The target is antibiotic biosynthesis monooxygenase from Microbacteriaceae.

Target sequence: MYTSTFIFEAKTYDEDFHQLNDTIAERARKIPGFLGEEEWHNPVAGLHSEVYYWESLEALQQLIGMPDHKDAKSQYERWIGAHRVVIAEVLSTYGQPGLGIEHVPIQS

Starting nanobody, numbered sequentially rather than by an antibody scheme: QVQLQESGGGLVQAGGSLRLSCAASGTIDIFTLMGWYRQAPGKEREFVATITYGGITDYADSVKGRFTISRDNAKNTVYLQMNSLKPEDTAVYYCAVIFGLFGMDKYWGQGTQVTVSS

Computed backbone of the complex, before any changes:
């Protein structure tokens, strides 16, 4: 199981940004091997974190290959300032149920 | 840093073929998208083709069926086979390496001229 984490600073939140973000999430959910997503926000720092969970690296590569890269100049620069992408392999998970992140299984 | 070196451009007659190559140096991993863009004089740089590490391809509609992108992951090299060339394909062709999601981190080569004469 793998994660892709997109951490970013928002320049402006408007209705077009929320709709674009929802469209991207809908596309990700349709990729075979997408396991789930979680979104976090630090309002004091003004940072967002979107975490996607993937069964395989091949599934994650389909997200990377999506047509949103077609423009030579990224359309996301209008809304997104600084950003980071972290890709990781999940070695273990522990804890209690009931956090609403059931795509992250609890190991016994 | 990623450094990109294009080659294979030149002058060709309409209906002819060219093969472009681009070798990437520096850190290239399985999450790196490679591709080709082109820019004609007085126009914006436009998408031509991309390929993922796993071989998933995408093409501009104007080149589908005529151009083929491929990559050699062992050599960090991307290729563009251009067949049935038209005068409208005349442009500077740029190799691109794209990191991360949403195409926000693009690195460009210096470009190679392709000129298609009628």
């Amino acid at each position: 199981m793998y994660t892709s984490t997109f951490i970013f600073e928002a320049k402006t939140y408007d209705e077009d940004f929320h709709q674009l973000n929802d469209t991207i999430a809908e596309r990700a959910r349709k990729i075979p091997g997408f396991l789930g997503e979680e979104e976090w926000h630090n309002p004091v720092a003004g940072l967002h974190s979107e975490v996607y969970y993937w069964e395989s690296l091949e599934a994650l590569q389909q997200l990377i290959g999506m047509p949103d890269h077609k423009d030579a100049k990224s359309q996301y620069e209008r809304w997104i300032g600084a950003h980071r992408v972290v890709i990781a392999e999940v070695l273990s998970t522990y804890g209690q149920p009931g956090l609403g992140i059931e795509h992250v299984p609890i190991q016994s | 840093q990623v450094q990109l070196q294009e080659s294979g451009g030149g002058l060709v007659q309409a209906g002819g073929s060219l093969r472009l190559s681009c070798a990437a140096s520096g850190t290239i991993d399985i999450f790196t998208l490679m591709g080709w863009y082109r820019q004609a004089p007085g126009k914006e740089r436009e998408f031509v083709a991309t390929i993922t590490y796993g071989g998933i391809t995408d093409y501009a509609d104007s080149v589908k069926g005529r151009f083929t992108i491929s990559r050699d992951n062992a050599k960090n090299t991307v290729y563009l086979q251009m067949n049935s060339l038209k005068p409208e394909d005349t442009a500077v062709y740029y190799c691109a390496v794209i990191f991360g999601l949403f195409g926000m981190d693009k690195y460009w080569g210096q470009g190679t001229q392709v000129t298609v004469s009628s």

Every structure and outcome here is a computed prediction, and none comes from measurement.

## Mutant 1

Binder Gly54, in CDR2, hydrogen-bonds through its backbone to target Gln61. How does Gly54→Asp compare with the reference, the best design so far and at this point the starting nanobody?

Prediction: Binding is about equally likely, by the model, so the reference stays. Asp54 only grazes Gln61, suggesting that the original bond contributes little.

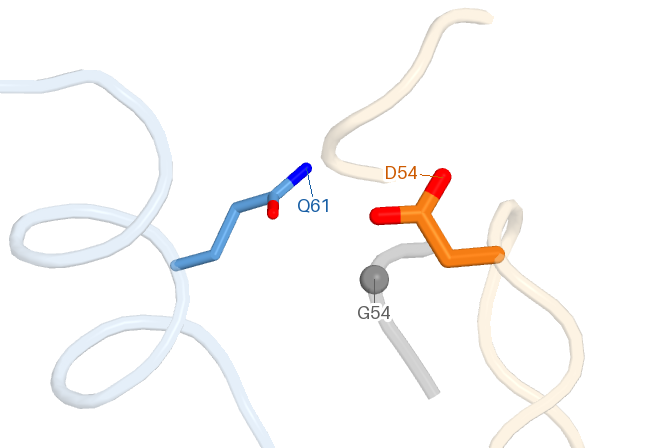
Gly54→Asp beside target Gln61, with the old residue in gray, the new in orange and the target in blue. Only one of the repeated predictions is pictured each time, with dashes for its possible hydrogen bonds; the text follows the consensus of the predictions, so the two can differ.

## Mutant 2

In CDR3, binder Leu101 rests against target Leu63. What does Leu101→Lys do?

Prediction: The swap is predicted to destabilize the complex and is dropped. No reliable bound structure emerges, but a likely cause is the cost of placing a charge against a hydrophobic neighbor.

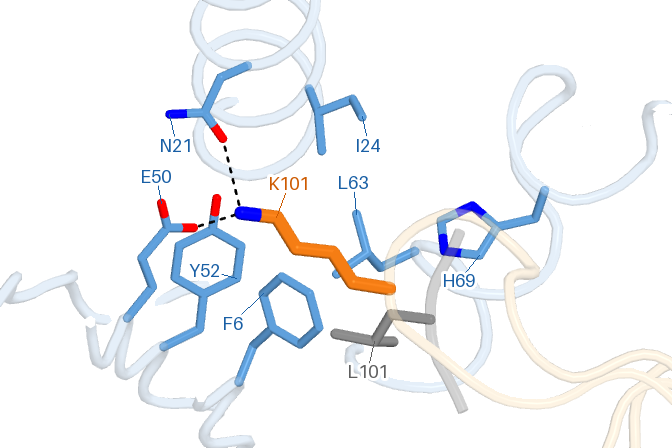
Leu101→Lys among target residues including Ile24, Glu50, Tyr52 and Leu63.

## Mutant 3

Binder Ile56, in CDR2, lies against target Gln62. What follows from the polar swap Ile56→Gln?

Prediction: Modelled stability hardly moves, and the reference stands. Gln56 has little contact with Gln62, while binder Asp58 gains a salt bridge to target Lys70. The two changes may offset each other, or both may be minor.

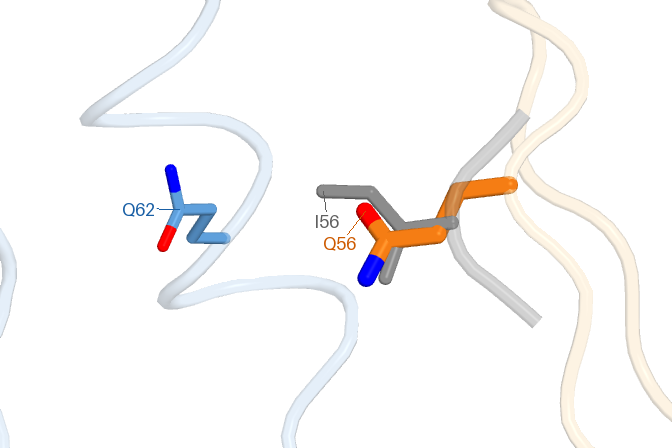
Ile56→Gln next to target Gln62.

## Mutant 4

Binder Asp58, in CDR2, only brushes target Pro67 and His69. How does the much bulkier Asp58→Trp fare?

Prediction: The model finds this mutant no more or less likely to bind, and it is not kept. Trp58 meets target Gly65, His69 and Lys70, but binder Phe102 loses its backbone hydrogen bond to target Ser74. Extra contact along this loop seems to bring no net benefit.

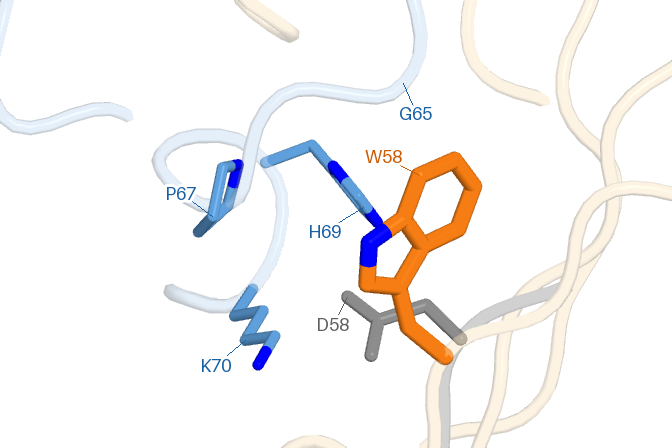
Asp58→Trp with target Gly65, Pro67, His69 and Lys70.

## Mutant 5

Binder Met104, in CDR3, nestles among target Phe6, Ser74, Tyr76, Ile80 and His83. Binder Gly54 bonds to target Gln61, Asp58 skims Pro67 and His69, and Leu101 touches Leu63. What comes of Gly54→Ser + Asp58→Tyr + Leu101→Val + Met104→Arg?

Prediction: Binding becomes less likely, by the model, and the set is discarded. The nanobody cannot be placed with confidence. Arginine in the largely hydrophobic pocket around position 104 is a plausible cause, though no swap is tested alone.

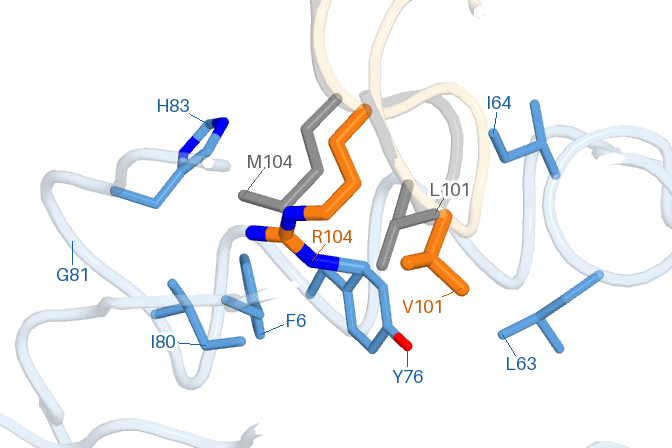
Met104→Arg and Leu101→Val with target residues including Phe6, Leu63, Tyr76 and Ile80.

## Mutant 6

In CDR1, binder Phe31 covers target Leu57, Leu60, Ile64 and Ile87. Binder Leu33 grazes target Ile64 and Gly65, Thr52 grazes Gln61 and Gly65, and Leu101 meets Leu63. What is the effect of Phe31→Leu + Leu33→Val + Thr52→Asp + Leu101→Tyr?

Prediction: The complex is expected to be about as stable as before, so the reference holds. Leu31 loses target Leu57, Val33 and Asp52 remain marginal, and Tyr101 keeps target Leu63, reaches Tyr52 and hydrogen-bonds to Ser4. Elsewhere, the salt bridge to target Lys70 appears and the bond to Ser74 disappears. Gains and losses may cancel.

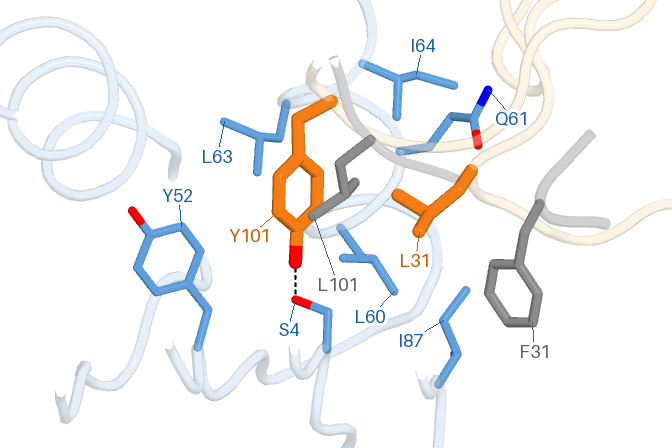
Leu101→Tyr and Phe31→Leu with target residues including Ser4, Tyr52, Leu60 and Ile64.

## Mutant 7

Binder Leu33 sits at the edge of target Ile64 and Gly65, and binder Asp105, in CDR3, hydrogen-bonds to target His83. What happens with Leu33→Asp + Asp105→Asn?

Prediction: The pair is predicted to destabilize the complex greatly and is rejected. With no dependable structure, the reason is an inference: Asp33 may bury a charge beside Ile64, and neutral Asn105 may be a poorer partner for His83.

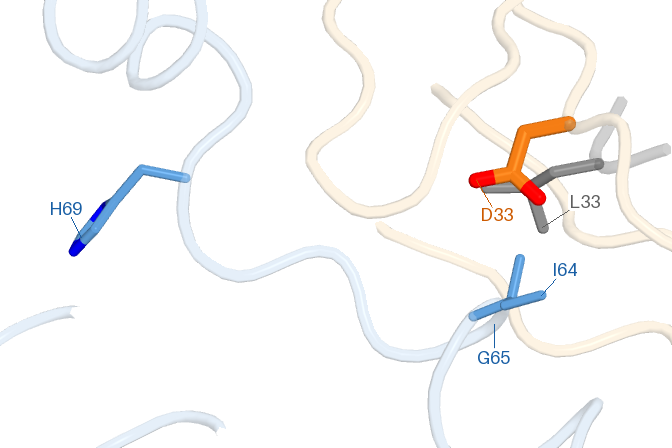
Leu33→Asp near target Ile64, Gly65 and His69.

## Mutant 8

Binder Phe102, in CDR3, contacts target Phe6, Ile24 and Tyr76, and its backbone bonds to Ser74. Binder Phe31 lies on target Leu57, Leu60, Ile64 and Ile87. How does Phe31→Ile + Phe102→Tyr compare?

Prediction: The computed chance of binding is much the same, and neither swap is kept. Ile31 holds only Leu60 and Ile87. Tyr102 retains the ring contacts without the Ser74 bond, and binder Asp58 pairs with target Lys70. These conservative swaps apparently preserve enough packing.

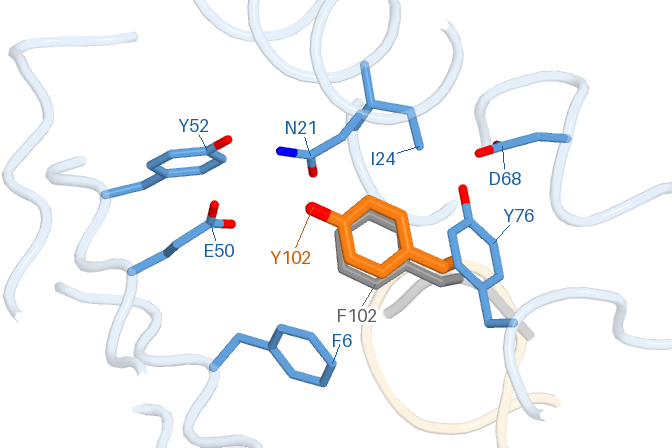
Phe102→Tyr amid target residues including Phe6, Ile24, Glu50 and Tyr76.

## Mutant 9

Binder Phe31 occupies that same hydrophobic patch, while Asp58 lightly touches target Pro67 and His69. Where does Phe31→His + Asp58→Asn lead?

Prediction: By the model, the mutant is far less likely to bind, and it is set aside. It has no trustworthy bound arrangement. Polar histidine probably suits the leucines and isoleucines poorly, although Asn58 may share the blame.

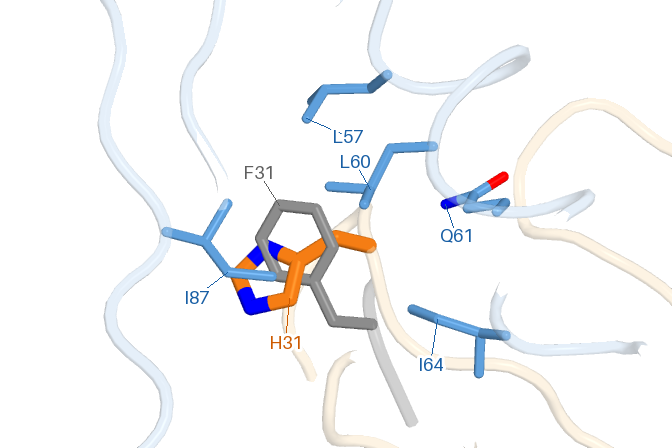
Phe31→His facing target Leu57, Leu60, Gln61, Ile64 and Ile87.

## Mutant 10

Binder Gly54 reaches target Gln61 through a backbone hydrogen bond alone. What does Gly54→Thr change?

Prediction: Predicted stability stays about level, leaving the reference in place. Thr54 both hydrogen-bonds to Gln61 and leans on it, and binder Tyr37 and Asp58 gain contacts with target Lys70. Binder Ile30 loses target Leu57, however, which may offset these additions.

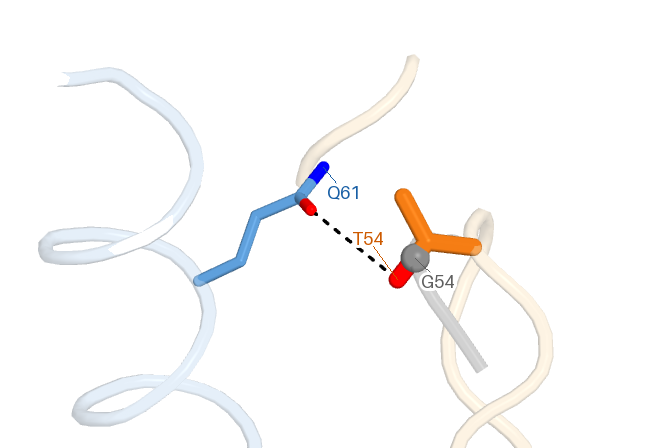
Gly54→Thr alongside target Gln61.

## Mutant 11

Binder Ile30, in CDR1, touches target Leu57 and bonds through its backbone to Gln61. In the binder's CDR3, Leu101 meets target Leu63, Met104 fills the pocket by Phe6 and Tyr76, and Asp105 bonds to His83. What results from Ile30→Phe + Leu101→His + Met104→Leu + Asp105→Glu?

Prediction: The model rates binding about as likely as before, so the reference remains. Phe30 adds packing against Gln61, His101 keeps Leu63, and Leu104 trades target Ser74 for Glu77. Glu105 touches His83 without the hydrogen bond. Most contacts survive, which may explain the tie.

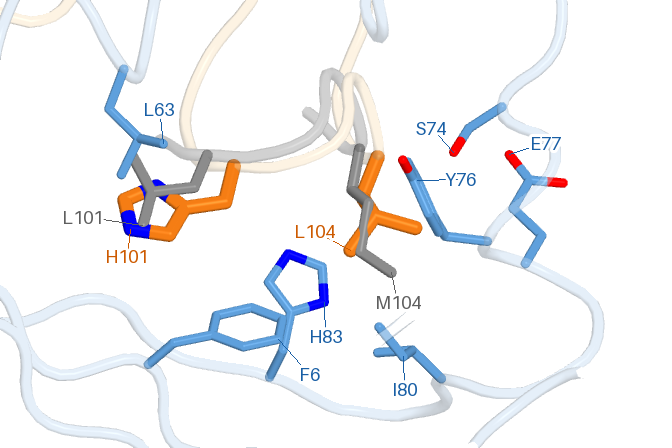
Met104→Leu and Leu101→His with target residues including Phe6, Leu63, Tyr76 and His83.

## Mutant 12

Binder Leu33 scarcely reaches target Ile64 and Gly65, whereas Met104 contacts target Phe6, Ser74, Tyr76, Ile80 and His83. How does Leu33→Ile + Met104→Leu fare?

Prediction: These swaps are predicted to stabilize the complex, and the mutant becomes the reference. Ile33 settles against target Ile64 and His69, and Leu104 fills the pocket, touching Glu77 in place of Ser74. Binder Phe31 adds target Gln61, and Asp58 forms the salt bridge to Lys70. Reshaping two side chains while keeping them hydrophobic probably improves the fit, though neither can be credited alone.

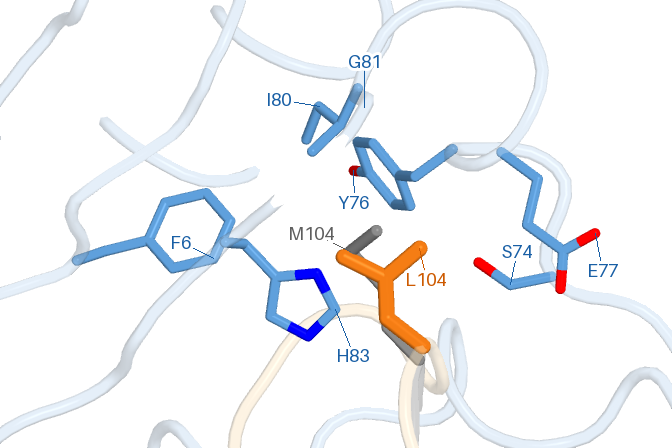
Met104→Leu among target residues including Phe6, Tyr76, Glu77, Ile80 and His83.

## Mutant 13

In the new reference, binder Phe31 spans target Leu57, Leu60, Gln61, Ile64 and Ile87, and Asp58 pairs with Lys70. Binder Gly100 grazes target Ile64, and Phe102 contacts Phe6, Ile24, Ser74 and Tyr76. What does Phe31→Gln + Asp58→Glu + Gly100→Trp + Phe102→Tyr do?

Prediction: This combination is less likely to bind, by the model, and is dropped. Glu58 keeps the salt bridge, Tyr102 adds target Ile80, and Trp100 spreads over target Ser4, Phe6, Leu60, Ile64, Val85 and Ile87. Gln31, though, makes only a backbone bond to Gln61. Losing the packing at position 31 may outweigh whatever tryptophan adds.

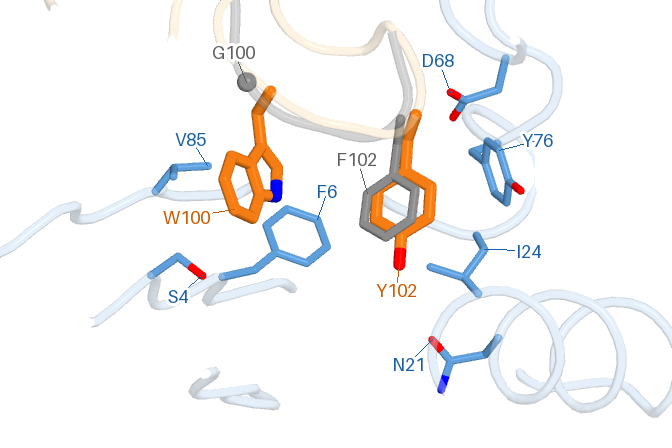
Phe102→Tyr and Gly100→Trp with target residues including Ser4, Phe6, Ile24, Tyr76 and Val85.

## Mutant 14

Binder Phe31 covers the patch around target Leu60 and Ile64, and Asp58 has its salt bridge to target Lys70. What about Phe31→Leu + Asp58→Val?

Prediction: A large destabilization is predicted, so the reference is unchanged. No credible complex is found. Valine cannot form the salt bridge, but tryptophan at 58 is tolerated in mutant 4, as is Leu31 in mutant 6. The contacts do not fully explain so large a drop.

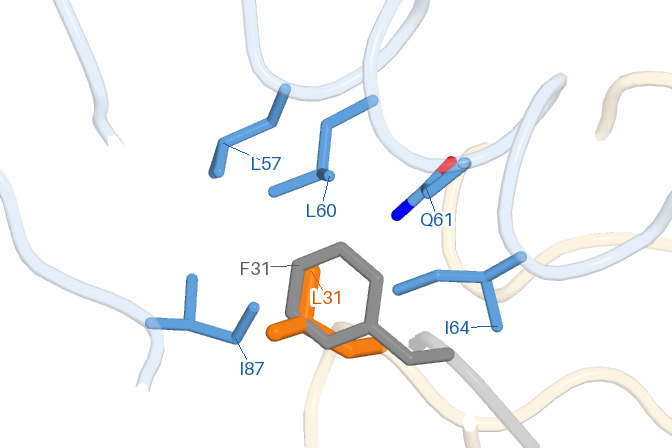
Phe31→Leu against target Leu57, Leu60, Gln61, Ile64 and Ile87.

## Mutant 15

Binder Leu104 is surrounded by target Phe6, Tyr76, Glu77, Ile80 and His83. What follows from Leu104→Thr?

Prediction: The model makes binding less likely, and leucine stays. The bound structure is uncertain, but threonine is probably too short and polar for a pocket that accepts methionine and leucine.

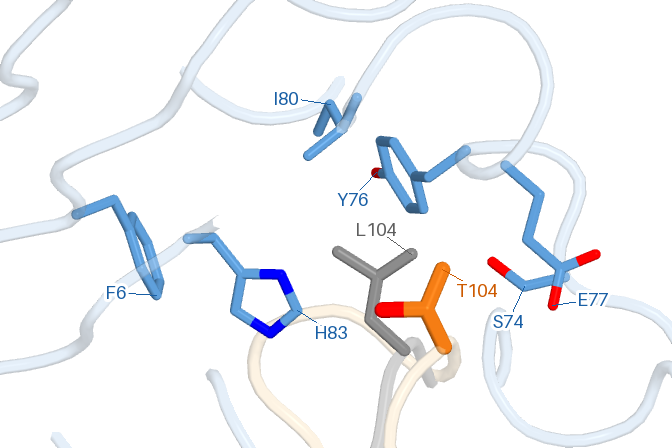
Leu104→Thr with target Phe6, Ser74, Tyr76, Glu77, Ile80 and His83.

## Mutant 16

Binder Phe102 sets its ring against target Phe6, Ile24 and Tyr76, with a backbone bond to Ser74. What is the effect of Phe102→Arg?

Prediction: Arginine is predicted to stabilize the complex and joins the reference. It keeps all those contacts and adds a salt bridge to target Glu50, while binder Leu101 shifts from target Ile64 to Ile24. The long side chain likely stands in for the ring while delivering its charge to an acidic partner.

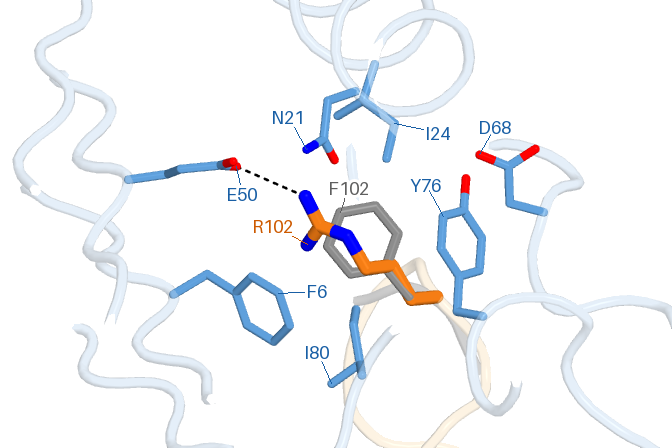
Phe102→Arg among target residues including Phe6, Asn21, Ile24, Glu50 and Tyr76.

## Mutant 17

Binder Phe31 lies on target Leu57, Leu60, Gln61, Ile64 and Ile87, and Gly54 now has no lasting contact. Binder Leu101 touches target Ile24 and Leu63, and Gly103 skims Ser74. How does Phe31→Leu + Gly54→Asn + Leu101→Val + Gly103→Arg compare?

Prediction: The mutant is more likely to bind, by the model, and all four swaps enter the reference. Leu31 gives up Leu57, Asn54 hydrogen-bonds to Gln61, Val101 adds Ile64, and Arg103 bonds to the backbone of target Ile64 and Met66. Binder Arg102 and Lys106 gain bonds to target Asn21 and Ala72, respectively, while binder Tyr37 and Thr50 lose theirs to target His69. The new hydrogen bonds may drive the gain, but no swap is isolated.

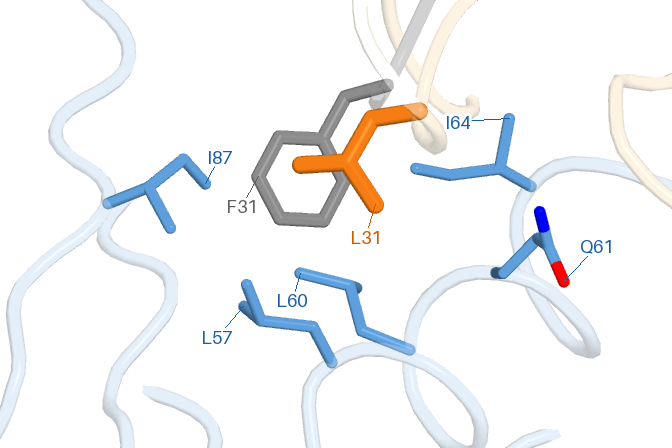
Phe31→Leu beside target Leu57, Leu60, Gln61, Ile64 and Ile87.

## Mutant 18

Binder Asp29, in CDR1, and Phe99, in CDR3, make no consistent contact with the target. What comes of Asp29→Asn + Phe99→His?

Prediction: The pair is predicted to destabilize the complex severely and is not kept. Neither new residue engages the target, so contacts offer no explanation. The original residues may help hold the binding loops in shape.

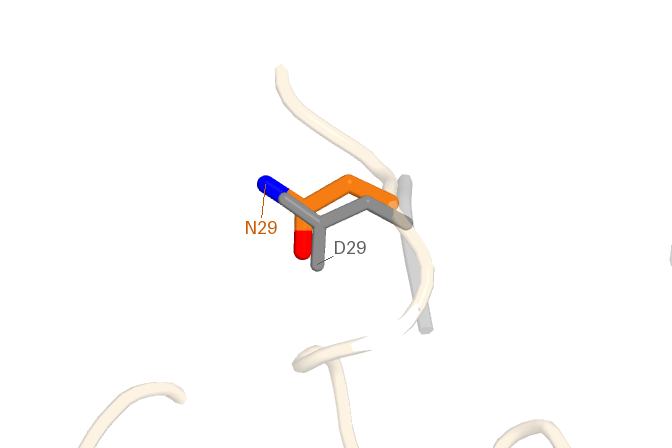
Asp29→Asn, with no target residue near enough to be drawn.

## What the target wants

The best design carries Phe31→Leu + Leu33→Ile + Gly54→Asn + Leu101→Val + Phe102→Arg + Gly103→Arg + Met104→Leu. By the model, it is far more likely to bind than the starting nanobody, and its interface is predicted with moderate confidence.

Final sequence: QVQLQESGGGLVQAGGSLRLSCAASGTIDILTIMGWYRQAPGKEREFVATITYNGITDYADSVKGRFTISRDNAKNTVYLQMNSLKPEDTAVYYCAVIFGVRRLDKYWGQGTQVTVSS

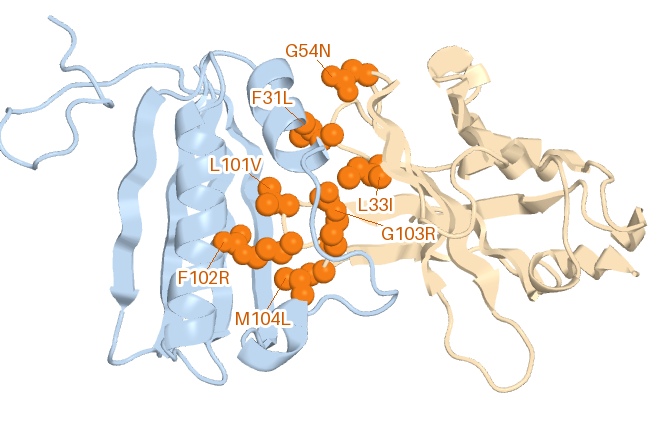
The whole final complex, with the target pale blue, the binder pale orange and the side chains that differ from the start as orange spheres.

The predictions favor hydrophobic side chains at binder positions 31 and 33, on the target patch around Ile64, and at 104, in the pocket lined by Phe6, Tyr76 and Ile80. Position 101, beside target Leu63, accepts several uncharged shapes, with valine in the best design.

They favor charged and polar groups where a partner is available. The clearest case is binder Arg102, which packs like the ring it replaces and also reaches target Glu50. The best design further pairs binder Asp58 with target Lys70, Asn54 with Gln61, Asp105 with His83, and Arg103 with the backbone of Ile64 and Met66. Framework residues Tyr37, Arg45, Phe47 and Trp108 support the target loop at Lys70 and Ala72.

The predictions disfavor lysine at 101 and threonine at 104. On the weaker evidence of combined swaps, they also argue against polar residues at 31, aspartate at 33, arginine at 104, valine at 58, and changing Asp29 and Phe99 together, even though neither has a steady contact with the target.